Designing a minibinder against a putative endonuclease

The target is a putative endonuclease from Bacteroidota.

Target sequence: MSSYNFYTYILTNKSKRVLYTGITNNLERRLYEHYTGADQPNSFTHKYQCYYLIWFERYQHVQQAIDREKEIKGWLRKKKVGLIGETNPDWRFLNEDIVEWPPSK

Starting binder: QKSRKERQLDKLNKVLEKDDEVQEDIYAPFSQFVDDVLDGKLDSSAIGKDTNKMSVTDMLKLFMEYLKKNAPKAAKKFSKFYNKIKKEAKKLD

Backbone model:
């Protein structure tokens, strides 16, 4: 029996100043959706060009990812910065580890 | 070597980062504001100075005008603690 994949993730913009927390069951598709804005052109991530993945965690069960997202969204910015620094201290953009980036035509 | 407007924006950024009330709904439009100032895309006529000549407090005033135009909900929230931020910015002028 294959496990489901659920992700809580944090995006930033090119200048690494903006933070966005999200949840998905398909990280590759979700990164594409953020970049294109086709489903939500007025979204925060499209408006502020917040397409660059800098942190994520995988969960087997959706409720685990939901609870983590709610927790992280409730944090002050400095705590989110601390979390990112634990696994990605250089704030490397992780997109190309997940998907061809930037998306081709 | 950083330009004067880069140094003033860095100072304002540090003031905003220290304040617990400044969250992503303020900080995200601030990030865009910084880019627009550095790219020379921002109308500074409301302040009456070239952005290269602005103090930290001048930059803060320009940012409030930017919020009013581009993110009115964020402007309303920011106005509630703007004077606190302004006091901190003046210390850096």
């Amino acid at each position: 029996m294959s496990s489901y994949n659920f992700y809580t993730y944090i995006l930033t913009n090119k200048s690494k100043r903006v933070l966005y927390t999200g949840i998905t069951n398909n990280l590759e598709r979700r990164l594409y959706e953020h970049y294109t804005g086709a489903d939500q052109p007025n979204s925060f991530t499209h408006k502020y060009q917040c397409y660059y993945l800098i942190w994520f965690e995988r969960y087997q069960h959706v409720q685990q990812a939901i609870d983590r997202e709610k927790e992280i969204k409730g944090w002050l910015r400095k705590k989110k910065v601390g979390l990112i620094g634990e696994t990605n201290p250089d704030w490397r953009f992780l997109n190309e580890d997940i998907v061809e980036w930037p998306p081709s035509k | 070597q950083k330009s004067r407007k880069e140094r003033q924006l860095d100072k304002l950024n540090k003031v905003l980062e220290k304040d617990d009330e400044v969250q992503e709904d303020i900080y995200a439009p601030f990030s865009q504001f910084v880019d627009d100032v550095l790219d020379g895309k921002l109308d500074s006529s409301a302040i009456g100075k070239d952005t290269n000549k602005m103090s930290v407090t001048d930059m803060l005033k320009l940012f409030m005008e930017y919020l009013k135009k581009n993110a009115p909900k964020a402007a309303k929230k920011f106005s509630k603690f703007y004077n606190k931020i302004k006091k901190e910015a003046k210390k850096l002028d």

All structures here are models, and every effect on binding is a computed estimate that has not been tested by experiment.

Step 1. The swap E17W leaves the calculation essentially unmoved. Glu17, in the binder's first helix, has no lasting contact with the target, whereas tryptophan lies against target Arg77 and Val81 and makes a backbone hydrogen bond with Arg77. Binder Val22 and Gln23 also gain backbone bonds to that arginine. The added contacts bring no net predicted benefit, so the starting design remains the incumbent, the best so far.

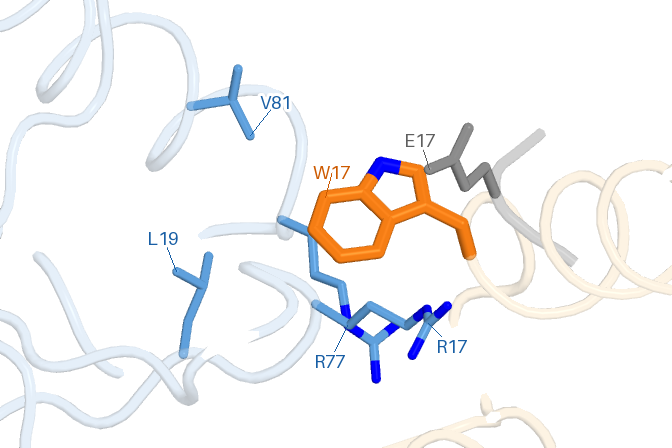
E17W, with the old side chain in gray, the new one in orange, and target Arg17, Leu19, Arg77 and Val81 in blue. These views use one predicted model apiece and draw its polar contacts as dashes; only those that persist from model to model count as bonds in the text.

Step 2. S31Y is strongly disfavored. Ser31, in the binder's second helix, hydrogen-bonds to target Asn13 and Ser15 and rests against target Arg17. With tyrosine, the model finds no reliable binding arrangement. The large ring probably cannot fit where serine's short side chain reaches these polar loop residues.

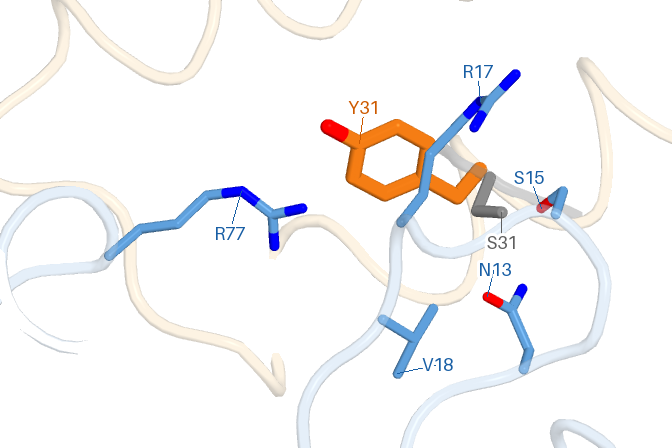
S31Y beside target Asn13, Ser15 and Arg17.

Step 3. The calculation weighs heavily against E24R. In the second helix, binder Glu24 touches target Leu19, hydrogen-bonds to its backbone and forms a salt bridge with target Arg77. The variant cannot be placed with confidence, plausibly because arginine removes a hydrogen-bond acceptor and sets two positive charges face to face.

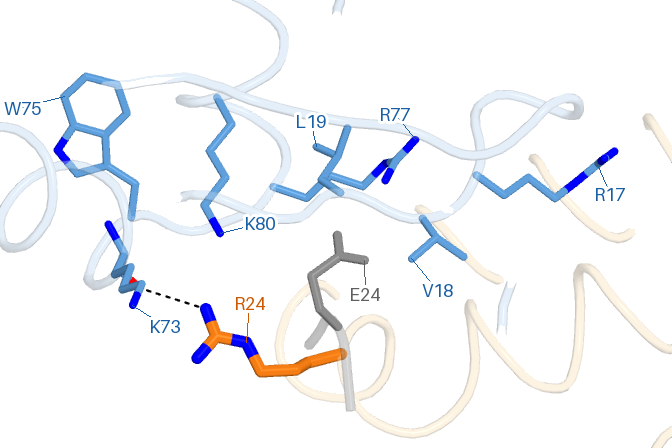
E24R among target Leu19, Lys73, Trp75, Arg77 and Lys80.

Step 4. D20T/E24D/Y27G is disfavored by a wide margin. In the incumbent, binder loop residue Asp20 touches target Leu76, Glu24 engages target Leu19 and Arg77, and Tyr27 lies against target Arg17 and Arg77. No dependable complex emerges after the swaps. Glycine removes a packing surface and tends to loosen helices, which makes it a suspect, but the three effects cannot be separated here.

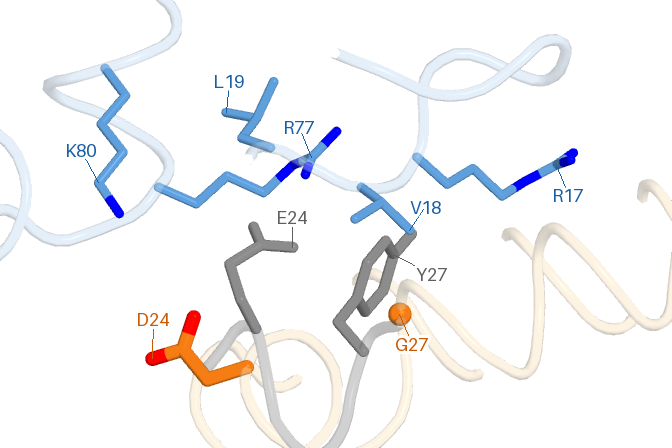
The E24D/Y27G swaps with target Arg17, Leu19, Arg77 and Lys80.

Step 5. E24D/Y27M/L42V is favored by the calculation and becomes the incumbent. Binder Asp24 retains glutamate's contacts and adds a salt bridge to target Lys80. Met27 only grazes target Arg17, Val18 and Arg77, where tyrosine packed against both arginines, and binder loop position 42 has no regular partner before or after. Elsewhere, binder Asn13 and Ser31 gain hydrogen bonds to target Arg17. All three swaps carry forward, with the credit belonging to the set.

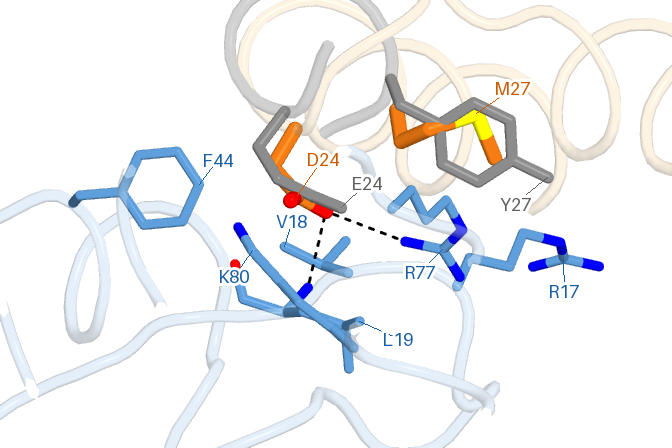
The E24D/Y27M swaps with target Arg17, Val18, Leu19, Arg77 and Lys80.

Step 6. V34Q is sharply disfavored against the new incumbent. Binder Val34 offers a small nonpolar surface to target Arg17 from the second helix, and the glutamine variant has no convincing bound position. Arginine has a hydrocarbon stem as well as a charge, and a compact hydrophobic neighbor may suit it better than a flexible amide.

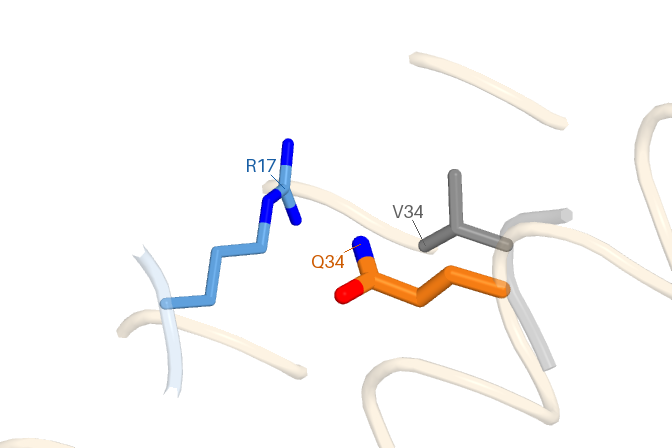
V34Q next to target Arg17.

Step 7. The calculation disfavors A28P. Like alanine, proline at binder position 28 sits against the hydrophobic patch of target Val18, Phe44 and Tyr48. One turn away, however, binder Asp24 loses both its packing and its hydrogen bond with target Leu19. Proline lacks the backbone NH that a helix uses, so a local distortion is a likely cause.

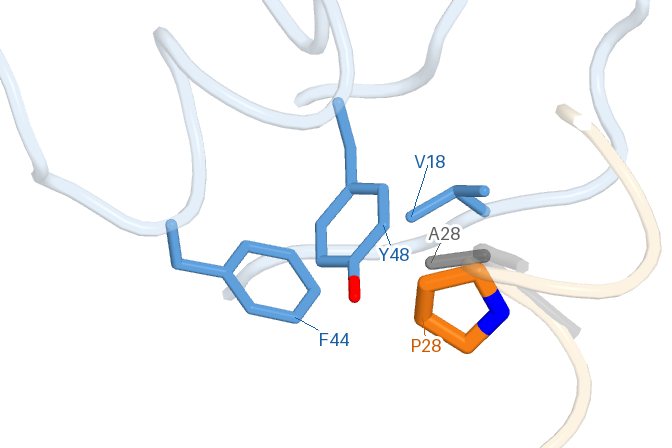
A28P facing target Val18, Phe44 and Tyr48.

Step 8. M27Q is heavily disfavored. Although binder Met27 only brushes target Arg17, Val18 and Arg77, replacing it leaves the docking uncertain. Such light contacts hardly explain so large a loss. Since glutamine is similar in size, the position may depend on nonpolar character.

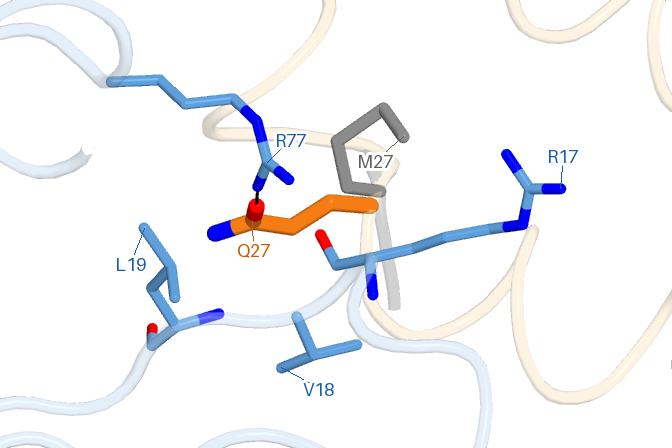
M27Q near target Arg17, Val18, Leu19 and Arg77.

Step 9. D24E is neither favored nor disfavored, and the incumbent keeps aspartate. Glutamate preserves the contacts with target Leu19 and Arg77 but lacks the bridge to Lys80. Binder Glu17 gains a salt bridge to Arg77, while binder Asn13 loses its bond to target Arg17. Either acid serves, which suggests that the gain in step 5 owes more to Y27M, L42V or both.

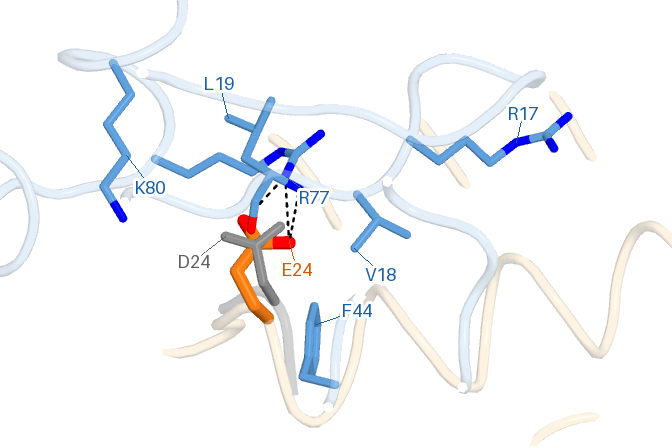
D24E with target Leu19, Arg77 and Lys80.

Step 10. With F30D, the design is strongly disfavored. Binder Phe30, on the second helix, lies against target Arg17, and the aspartate variant yields no trustworthy complex. An acid near an arginine does not guarantee a useful salt bridge. The ring may be needed for packing, either at the interface or within the binder.

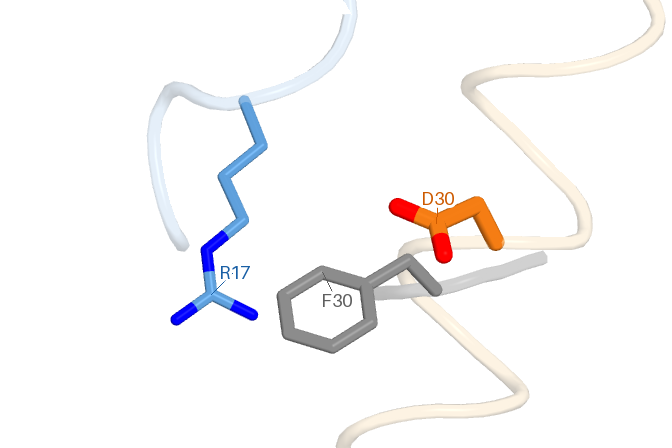
F30D alongside target Arg17.

Step 11. The calculation strongly disfavors K14A/E17W/A71E. Binder Lys14 in the first helix and Ala71 in a loop have no persistent target contacts, and Glu17 only skims target Arg77. The variant nevertheless cannot be docked reliably. The contacts do not account for this, and the step singles out no one swap.

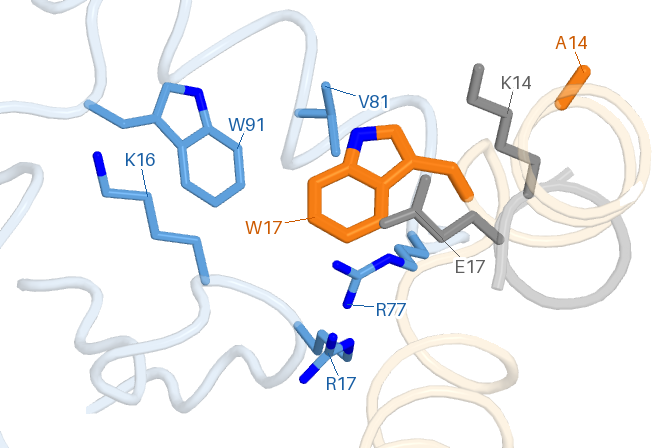
K14A/E17W laid onto the earlier design's pose, with target Lys16, Arg17, Arg77, Val81 and Trp91.

Step 12. D24Y is disfavored by a large margin. Binder Asp24 bonds to the backbone of target Leu19 and pairs with target Arg77 and Lys80, whereas tyrosine leaves the binding geometry unresolved. A bulky neutral ring is presumably a poor substitute for a carboxylate in this positively charged spot.

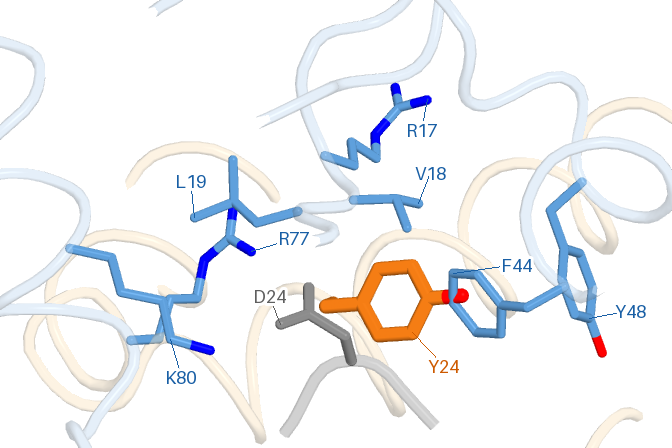
D24Y overlaid on the earlier design's pose, near target Leu19, Phe44, Arg77 and Lys80.

Step 13. F30L comes out heavily disfavored. Binder Phe30 rests on target Arg17, and with leucine the model settles on no credible complex. Taken with F30D, this implies that hydrophobicity alone is insufficient and that the size or flat aromatic face of phenylalanine matters.

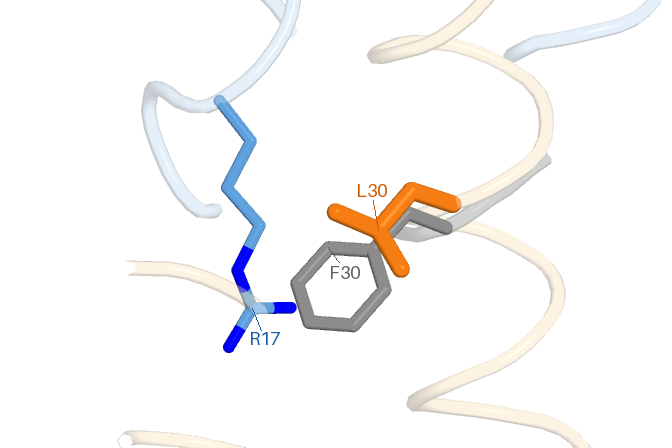
F30L next to target Arg17.

Step 14. The calculation sharply disfavors D24V. Valine's side chain can reproduce neither the hydrogen bond from binder Asp24 to target Leu19 nor the salt bridges to target Arg77 and Lys80, and the binder's placement becomes unreliable. Because a small residue fails along with tyrosine and arginine, the missing carboxylate is the simplest shared explanation.

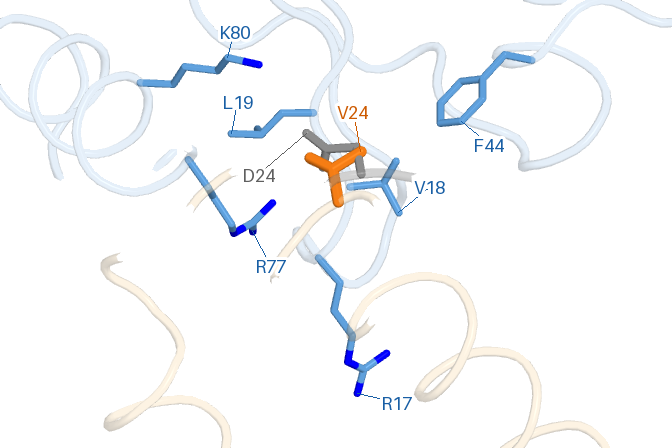
D24V placed on the earlier design's pose, with target Leu19, Arg77 and Lys80.

Step 15. The calculation is indifferent to D20E, so the incumbent stands. Either acid in this binder loop touches target Leu76. Glutamate gives up the salt bridge that Asp20 makes to target Lys78 in the incumbent, and binder Asn13 loses its hydrogen bond to target Arg17. Neither interaction appears essential.

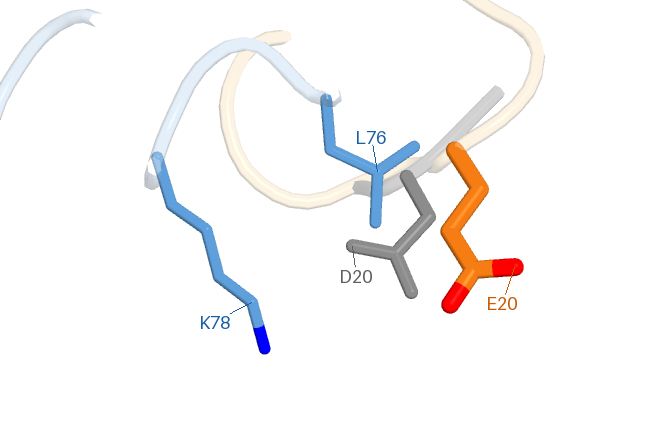
D20E beside target Leu76 and Lys78.

Step 16. E17W, made alone on the present incumbent, is favored and carries forward. Where binder Glu17 scarcely reaches target Arg77, tryptophan packs against target Arg17, Arg77 and Trp91 and forms a backbone hydrogen bond with Arg77. Binder Val22 also gains a backbone bond to Arg77, while Asp20 loses its bridge to target Lys78. A broad indole ring suits both arginine and aromatic neighbors. The same swap is neutral in step 1, where it lacks the contacts with target Arg17 and Trp91, so its value seems to depend on the swaps from step 5. The loss in step 11 evidently involves K14A, A71E or both.

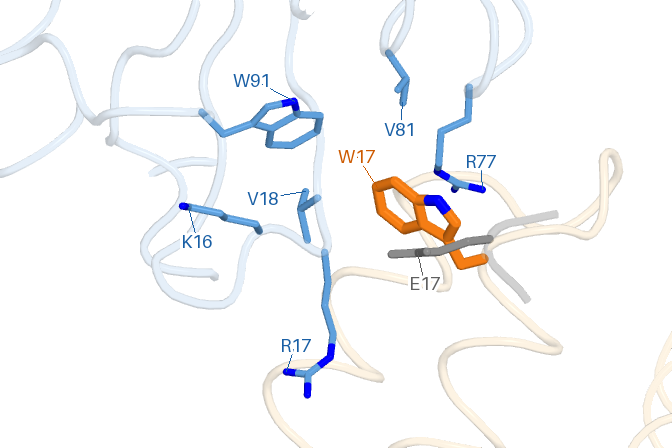
E17W among target Arg17, Arg77, Val81 and Trp91.

Step 17. N13Y/W17Y/M27D is strongly disfavored. All three binder residues touch target Arg17 in the incumbent, with Asn13 hydrogen-bonding to it and Trp17 also reaching target Arg77 and Trp91. No well-defined complex is predicted for the variant. Extra bulk at 13, a smaller ring at 17 or a charge at 27 could each contribute.

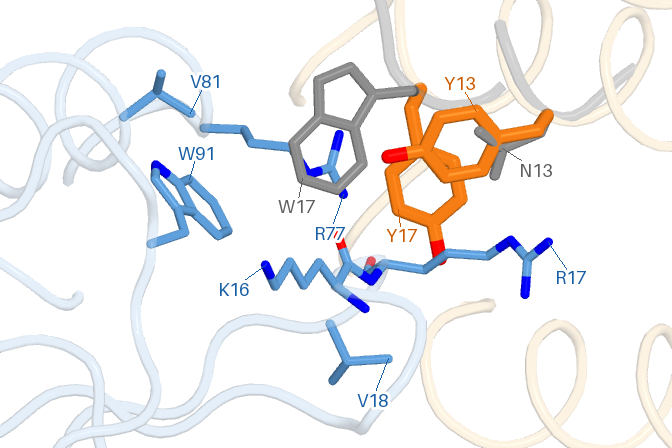
N13Y/W17Y superimposed on the earlier design's pose, with target Arg17, Arg77 and Trp91.

Step 18. For P29F, the calculation is deeply unfavorable. Binder Pro29, in the second helix, sits against target Tyr48, and phenylalanine leaves the bound arrangement in doubt. Proline often packs well on aromatic rings, and a much larger residue may crowd this contact or alter the local backbone.

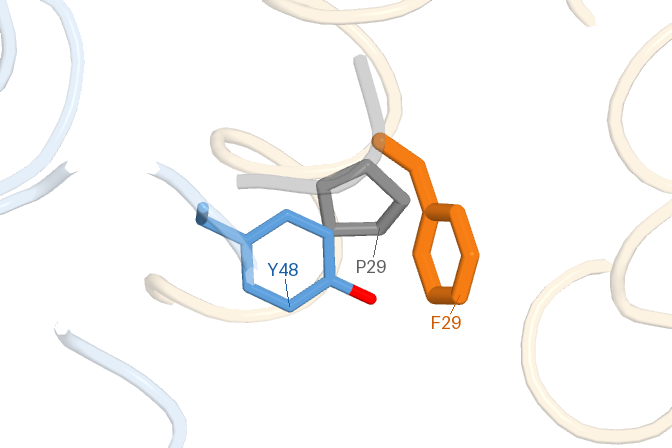
P29F facing target Tyr48.

Step 19. The calculation favors N70Q, and the swap is kept. Asn70, in the binder's third helix, makes no sustained target contact, while glutamine, one methylene longer, just reaches target Lys47. So faint a contact does not by itself explain the gain.

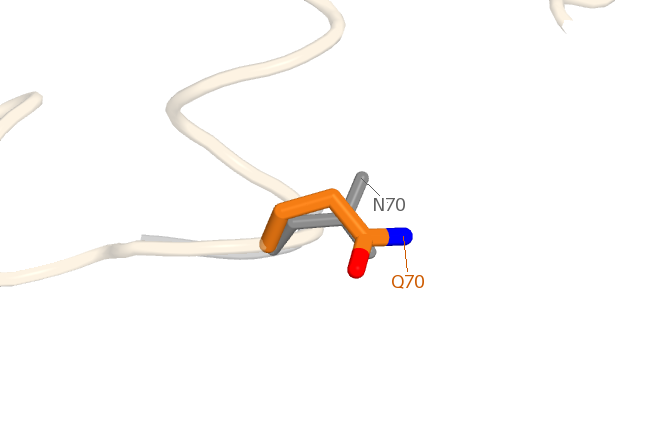
N70Q, with no target residue close enough to be drawn.

The best design overall carries E17W/E24D/Y27M/L42V/N70Q. The calculation strongly favors it over the start and models its interface with confidence.

Final binder: QKSRKERQLDKLNKVLWKDDEVQDDIMAPFSQFVDDVLDGKVDSSAIGKDTNKMSVTDMLKLFMEYLKKQAPKAAKKFSKFYNKIKKEAKKLD

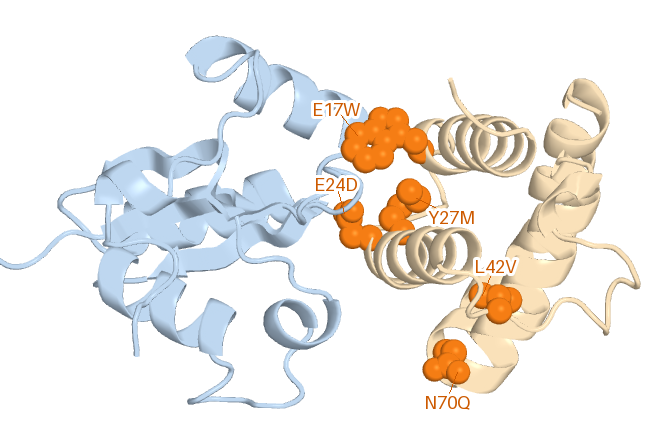
The final complex, with the target in pale blue, the binder in pale orange and side chains that differ from the start as orange spheres.

The predictions favor a binder that surrounds target Arg17 and Arg77 and covers the patch formed by Val18, Phe44 and Tyr48, chiefly with its second helix. Binder position 24 needs an acid, aspartate or glutamate, to meet the backbone of target Leu19 and the charge of Arg77. A small hydrogen-bonding serine suits position 31, while compact Ala28 and Pro29, joined by Gln32, cover the hydrophobic patch. Around target Arg17, the preferred binder side chains are largely nonpolar: methionine at 27, aromatic phenylalanine at 30 and valine at 34. In this setting, tryptophan at binder position 17 spans both arginines and target Trp91. Position 20 accepts either acid, and glutamine is preferred at 70 for unclear reasons.

The predictions argue against losing the acid at binder position 24, placing glutamine at 27 or 34, replacing the ring at 30, introducing proline at 28, or putting a large aromatic residue at 29 or 31.